# Mutations in a minibinder against a Streptomyces NERD domain-containing protein

The target was a NERD domain-containing protein from Streptomyces.

Target sequence: MPIGTTHLLVAELRGDLLVPWGPIQNGQAPEQAAQNVLLGTPSGVPVFRRVAVDWVQMRRRQIFTHVVATKPLTRADTAPLTYRDGRADLCVLPTARATLALPAPARARVRAGLKALADGEMAYLEAGIVSRTESTRPSG

Starting binder: MRLTPAQREYRRYERRRGRLLREAMRERGLSPRGPWELAFVEVLALIPPDMTPEEAARAMLEA

Modelled complex:
């Protein structure tokens, strides 16, 4: 199998692309919250692990966006999926095309998340800039 | 420390997204984590043939 064209499942709303996203409730782990973003299967999307978190500090508020990777999906696995916001449609795009079309904040998180995933790491971002990484090895 | 123009635009975009999410959560009867913190998840749903998530991510970055 060539290291070939890889794809991302993205959402389109009114002509804009976005990474599928949703809120994290109190007491909920990011991996659990990810199950509420892509609907349509009884057991939910198969989560692999969290790969990044982006922290945006405002004067009186913080925004944390966690990036959770799935286990590999086939195109057939995506057929029953719907996005939590029914106004948006899901589509499968080549990763290079998706990242070019995503808004800059989402693009930064995807790039950092993919690198962290490939390297067996967890990336910590501050307003889209990687500030540190950690190994995800169990004993370490 | 002073933010670059790009970093300031990044923050403006994310602030707007957070506001919209808070409104959507309220409409659905959901609670944020607290008055000072919003937390979201983005799902990186990978569709690579016959690869581990790590292998797929590396291939994507190299393309």
């Amino acid at each position: 199998m060539p290291i070939g064209t890889t794809h991302l499942l993205v959402a389109e709303l009114r002509g804009d692309l976005l990474v599928p996203w949703g809120p994290i409730q109190n007491g909920q782990a990011p991996e659990q919250a990810a199950q509420n973003v892509l609907l349509g299967t009884p057991s939910g999307v198969p989560v692999f692990r969290r790969v990044a978190v982006d922290w945006v500090q405002m004067r009186r508020r913080q925004i944390f966006t966690h990036v959770v990777a799935t286990k590999p999906l086939t195109r057939a696995d995506t057929a029953p999926l719907t996005y939590r916001d029914g106004r948006a449609d899901l589509c499968v795009l080549p990763t290079a095309r998706a990242t070019l079309a995503l808004p800059a904040p989402a693009r930064a998180r995807v790039r950092a998340g993919l690198k962290a995933l490939a390297d067996g790491e967890m990336a910590y971002l501050e307003a889209g800039i990687v500030s540190r990484t950690e190994s995800t090895r169990p004993s370490g | 420390m002073r933010l670059t123009p790009a970093q300031r635009e990044y923050r403006r975009y994310e602030r707007r997204r957070g506001r919209l999410l808070r409104e959507a959560m309220r409409e659905r009867g959901l609670s944020p984590r607290g008055p000072w913190e919003l937390a979201f998840v983005e799902v990186l749903a990978l569709i690579p043939p016959d690869m581990t998530p790590e292998e797929a991510a590396r291939a994507m970055l190299e393309a």

All structures and binding outcomes described here were computed, not measured.

## Round 1: Y10D/R15Y

Predicted affinity following Y10D/R15Y was essentially unchanged, so the starting design was kept. In the binder's first helix, Y10 had hydrogen-bonded to target D54, R109 and G128, whereas D10 only touched target P105. Y15 lost the arginine's contact with target M58. These interactions apparently contributed little.

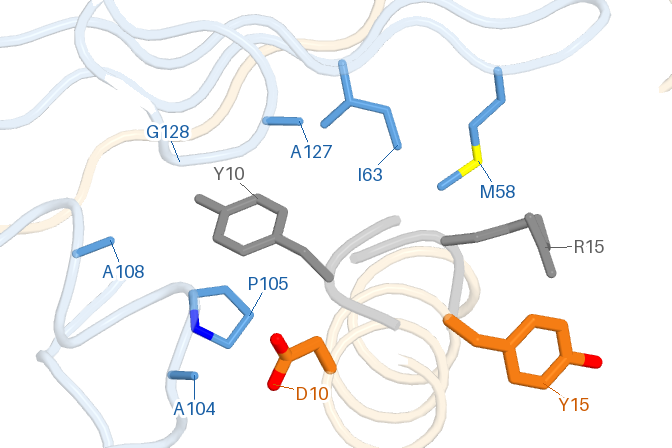
Y10D/R15Y near target M58, P105 and G128, with old side chains gray, new ones orange and target residues blue. These views use one predicted model apiece and draw its polar contacts as dashes; only those that persist from model to model count as bonds in the text.

## Round 2: E37Y/I47P

E37Y/I47P was predicted to weaken affinity greatly, and the binder could not be placed reliably. Binder E37, in the strand, had rested on target F64. Loop residue I47 had contacted target L8, L9 and L73 and formed a backbone hydrogen bond with target H7. Proline, lacking an amide hydrogen, may have disrupted that pairing, although the two mutations were not separated.

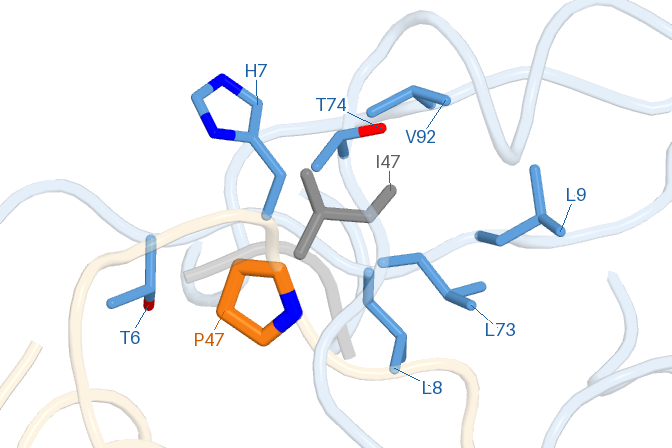
I47P beside target H7, L8, L9 and L73.

## Round 3: E14F/R17Y/A39G/E42F

Modelled binding after E14F/R17Y/A39G/E42F was about the same, and the set was dropped. Binder positions 14 and 42 lost their salt bridges to target R109, Y17 lost steady contact, and G39 kept its backbone bond to target I24. F42 added packing against target W21, V67 and A106, possibly offsetting the losses.

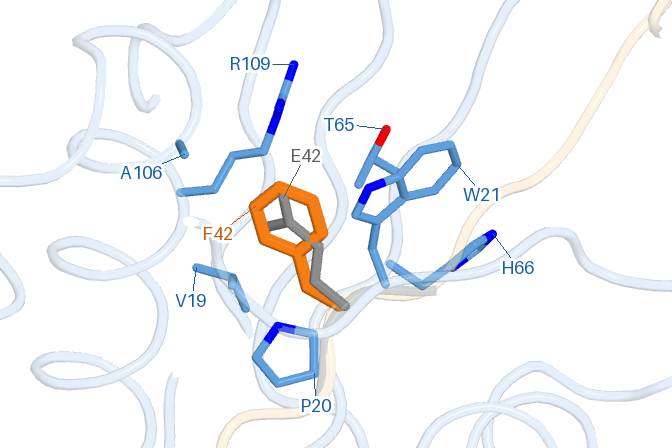
E42F among target V19, W21, T65 and R109.

## Round 4: L30I/P48E

Computed affinity following the loop mutations L30I/P48E turned out roughly unchanged, and neither was kept. Binder position 30 lost contact with target Q25. Position 48 traded target P72 for contact with T6 and a backbone bond to L73, with no evident net benefit.

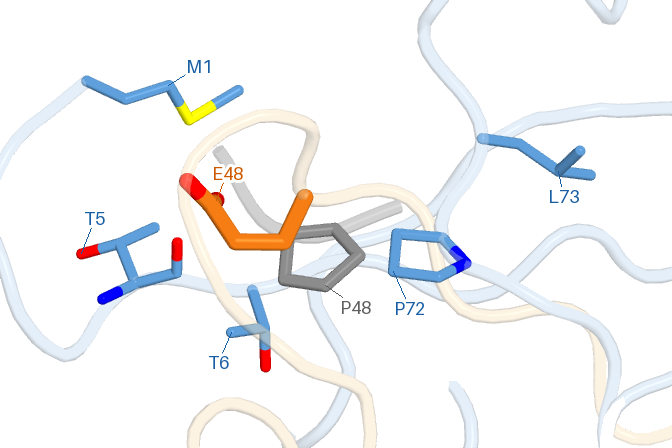
P48E near target T6, P72 and L73.

## Round 5: Y10I/V43I

Y10I/V43I left predicted affinity much as it was and was not adopted. Binder I10 lost the tyrosine's hydrogen bonds and only grazed the target, again suggesting that those bonds were dispensable. In the strand, I43 met target A34 and V37 just as the chemically similar valine had.

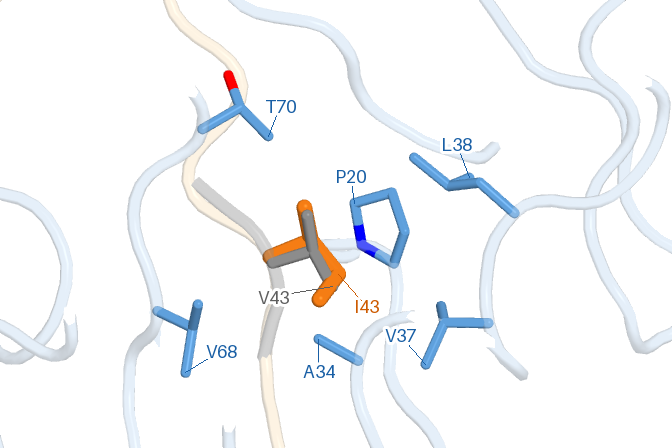
V43I facing target P20, A34 and V37.

## Round 6: R17T/E42K/A45E/R58S

Predicted binding after R17T/E42K/A45E/R58S was far weaker, with no dependable model of the complex. Binder E42 and R58 had formed salt bridges with target R109 and D119, while R17 and A45 had touched target W21 and L9, respectively. Lysine beside an arginine, or glutamate against a leucine, could be unfavorable, but no single cause was isolated.

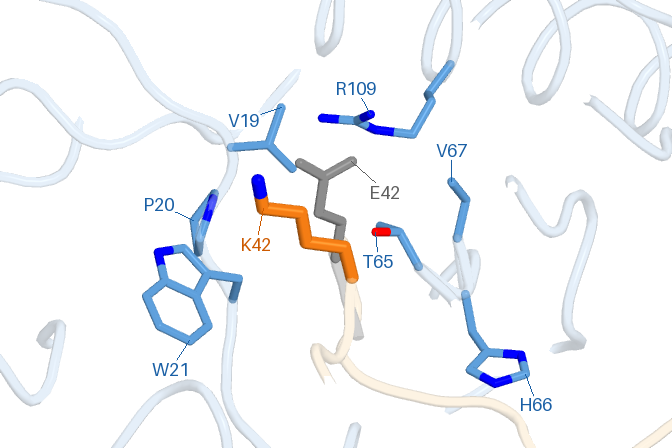
E42K near target V19, T65 and R109.

## Round 7: E23R/F40L

Predicted affinity following E23R/F40L turned out higher, making this the best design so far. Binder position 23, in the first helix, had no steady contact before or after. Strand residue L40 kept its backbone bonds to target F64 and H66 and packed against W21 instead of P23 and I63. Binder S31 gained a backbone bond to target N26. The smaller leucine may have seated the strand better, though E23R could also have contributed.

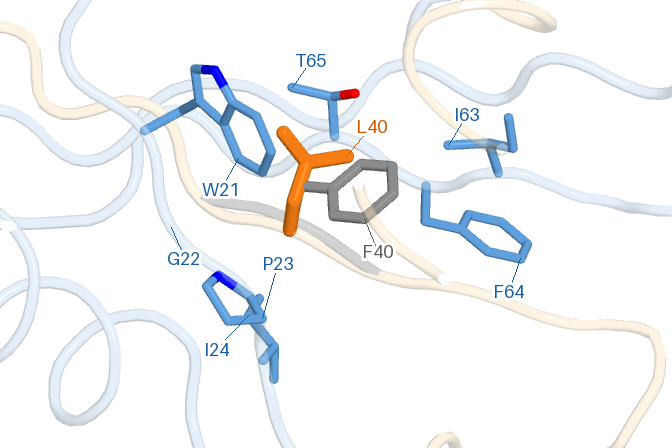
F40L among target W21, P23, I63 and T65.

## Round 8: M1L/E42L

M1L/E42L improved computed affinity, and both mutations were carried forward. The binder's terminal L1 made no steady contact. The pose shifted, sliding the strand's pairing by two residues. Position 42 left target R109 for the largely hydrophobic pocket of target L8, V67, A69, V110 and L114, previously occupied by binder L44. Replacing a charge with leucine plausibly favored this new register.

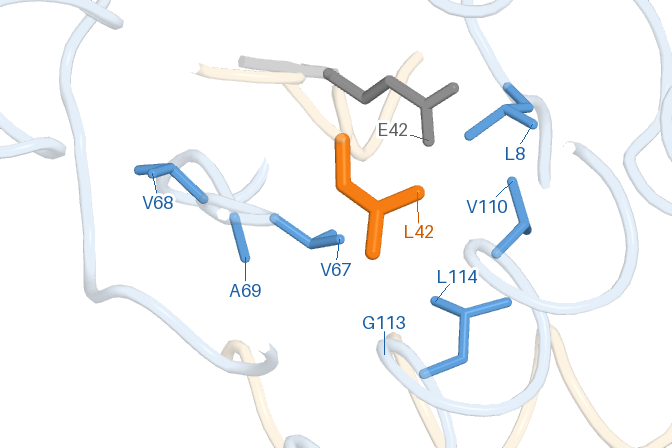
E42L among target L8, V67, V110 and L114, with the old binder laid onto the new pose.

## Round 9: Y13R/A57L

Modelled binding after Y13R/A57L was far weaker than for the best design so far, and no trustworthy pose emerged. Binder Y13 had lain against target P103 and P105, and A57, in the second helix, against target L114, L117 and A118. Lost aromatic packing on the prolines, crowding by the larger leucine, or both may have been responsible.

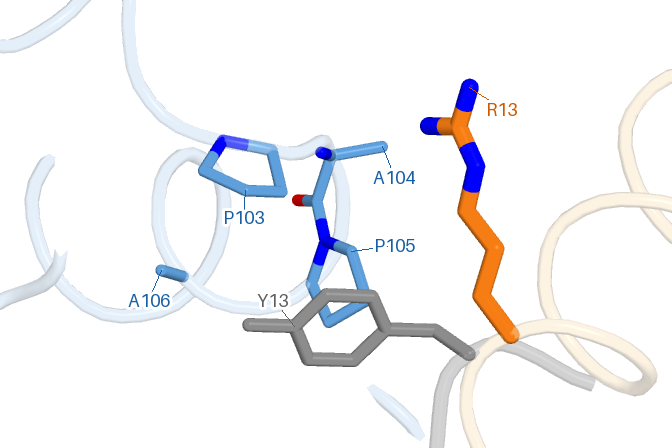
Y13R beside target P103 and P105.

## Round 10: Y13W/E37Y

Expected affinity following Y13W/E37Y was about unchanged, and the pair was set aside. Binder W13 preserved aromatic contact with target P103 and P105. Y37 lost the glutamate's hydrogen bond to target H66 but still lay against I24 and F64, so packing at both positions was conserved.

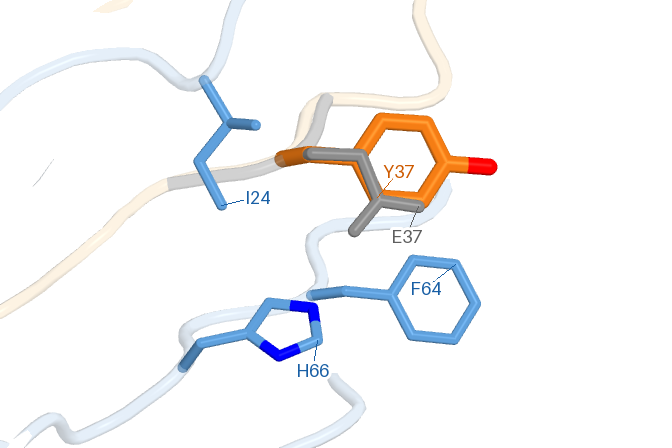
E37Y with target I24, F64 and H66.

## Round 11: E9D/L30V

E9D/L30V left modelled affinity about level and was not retained. Binder position 9 only brushed the target with either acidic residue. V30 gave up the leucine's packing against target P23 and Q25, suggesting that this loop contact mattered little.

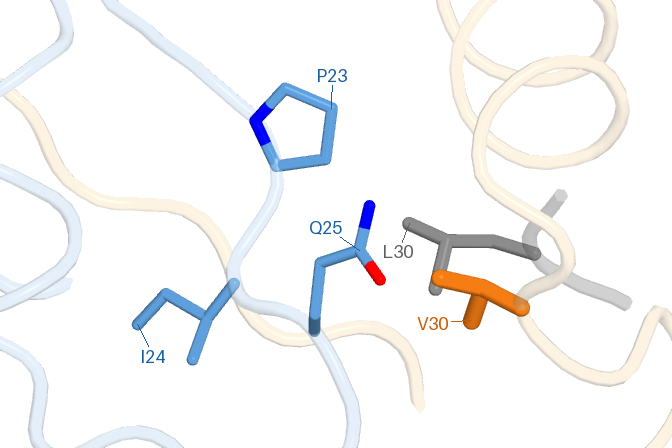
L30V near target P23, I24 and Q25.

## Round 12: E14L/L20I/R28L/E54L

Predicted binding after the helix mutations E14L/L20I/R28L/E54L was weaker. Binder L14 gained packing against target V56 and P105 but lost the salt bridge to R109. I20 made no steady contact, L28 stayed on target P23, and L54 added target L117. The salt bridge may have mattered in this pose, but its loss carried no net cost in round 3, so the explanation remained uncertain.

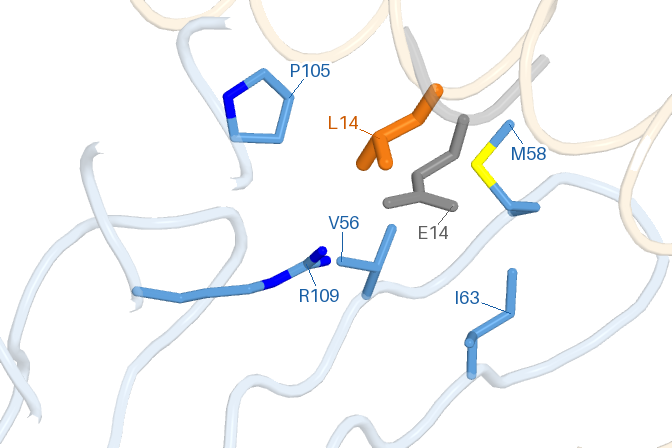
E14L among target V56, M58, P105 and R109.

## Round 13: L20Q/V41K

Computed affinity following L20Q/V41K turned out lower. Binder Q20 gained contact with target W21. In the strand, V41 had sat against target A34 and V37, whereas K41 left V37, reached target L38 and V45 and hydrogen-bonded to the A34 backbone. Placing a charge on this nonpolar patch may have cost more than the new contacts returned, though V41K was not tested alone.

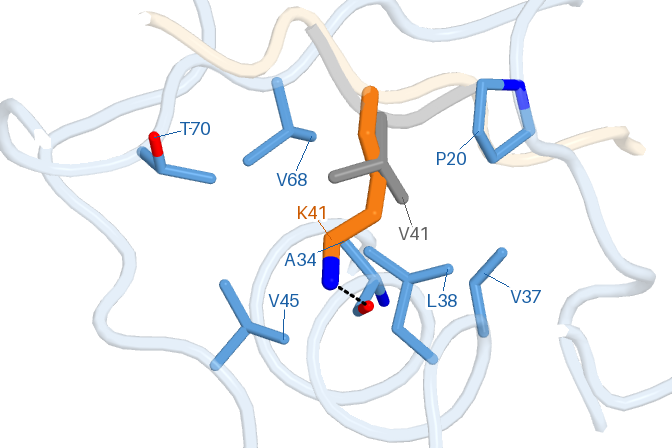
V41K facing target A34, V37, L38 and V45.

## Round 14: E9D/L42D/A45L/L46G

E9D/L42D/A45L/L46G sharply weakened predicted affinity. The binder's strand slid back to its earlier register, with D42 outside the hydrophobic pocket and salt-bridged to target R109. L45 moved from target H7 to L9, G46 lost the leucine's packing, and D9 had no steady contact. The cost of burying aspartate may have driven the shift, but the loss could not be assigned to one mutation.

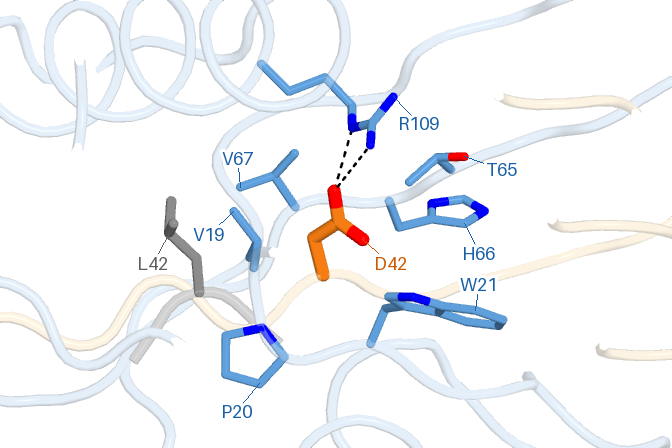
L42D near target V19, T65, V67 and R109, with the old binder laid onto the new pose.

## Round 15: Y10I/E37Y/L46V/P53V

Modelled binding after Y10I/E37Y/L46V/P53V was far stronger, and this became the best design so far. In the binder's second helix, V53 kept target F48 and P72 and added L117, while L61 gained target R111. I10 and V46 touched fewer target residues than their predecessors, and Y37 remained on target I24 and F64. Y10I and E37Y had each appeared in a neutral pair, hinting at a role for L46V, P53V or the combination. The contacts did not explain the size of the gain.

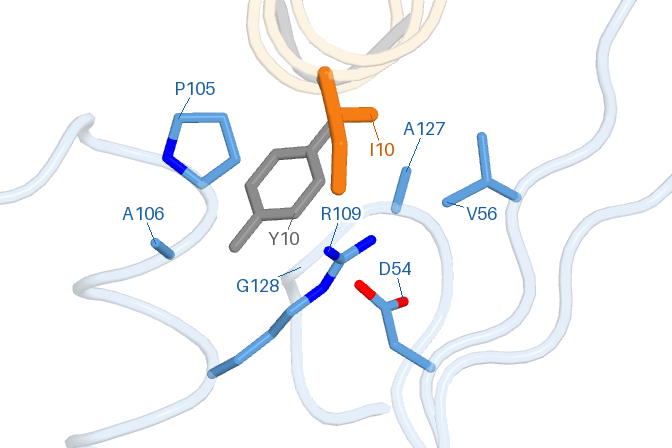
Y10I among target V56, P105, R109 and A127.

## Round 16: A45L/M60L

Predicted affinity following A45L/M60L turned out far lower. Binder L45, at the strand's end, added contacts with target L73, T78 and V92, while L60, in the second helix, lost target L8. Binder L44 also lost target L117. Extra bulk at position 45 may have strained neighboring packing, or branched leucine may have fitted less well than flexible methionine at position 60.

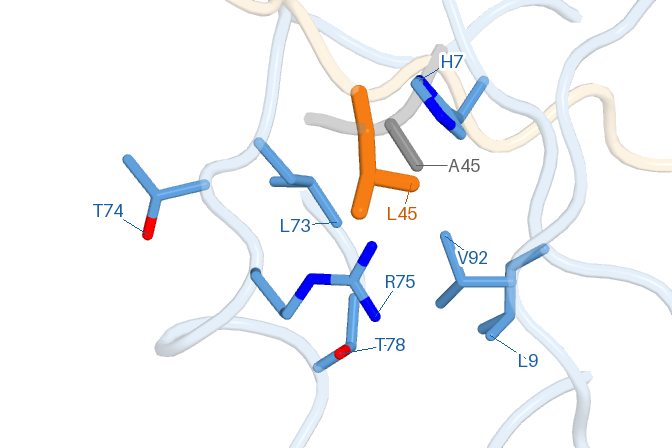
A45L beside target H7, L73, T78 and V92.

## Final design

The best design overall came from round 15. It carried M1L/Y10I/E23R/E37Y/F40L/E42L/L46V/P53V and was predicted to bind far more strongly than the start, with a confidently modelled interface.

Final sequence: LRLTPAQREIRRYERRRGRLLRRAMRERGLSPRGPWYLALVLVLAVIPPDMTVEEAARAMLEA

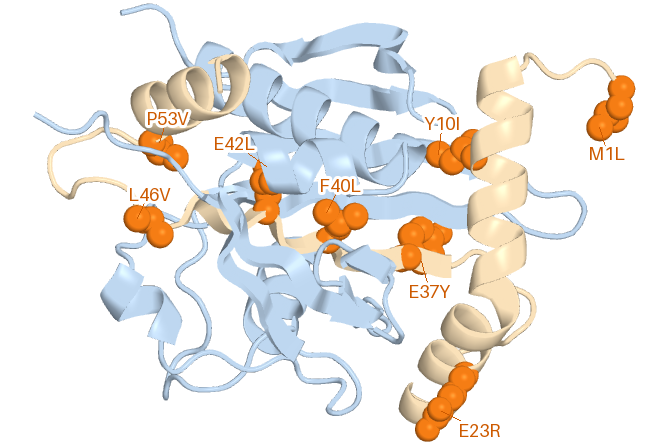
The final complex, with the target pale blue, the binder pale orange and side chains that differ from the start as orange spheres.

## What the predictions favored

The predictions favored a binder strand, residues 36 to 45, that paired with the target's backbone and presented hydrophobic side chains. Leucine suited positions 40 and 42, the latter entering the pocket at target V67, V110 and L114. Valine suited position 41, against target A34 and V37, and alanine suited position 45, beside target H7.

Two helices extended the interface. In the first, an aromatic residue at position 13 covered target P103 and P105, E14 paired with target R109, and position 10 needed no side-chain hydrogen bonds. In the second, nonpolar V53, A57, M60 and L61 covered the surface around target F48, L114 and L117.

The predictions argued against charge at binder positions 41 and 42, larger residues at 45 and 57, proline at 47 and arginine at 13. Each warning was an inference from mutations made in combination.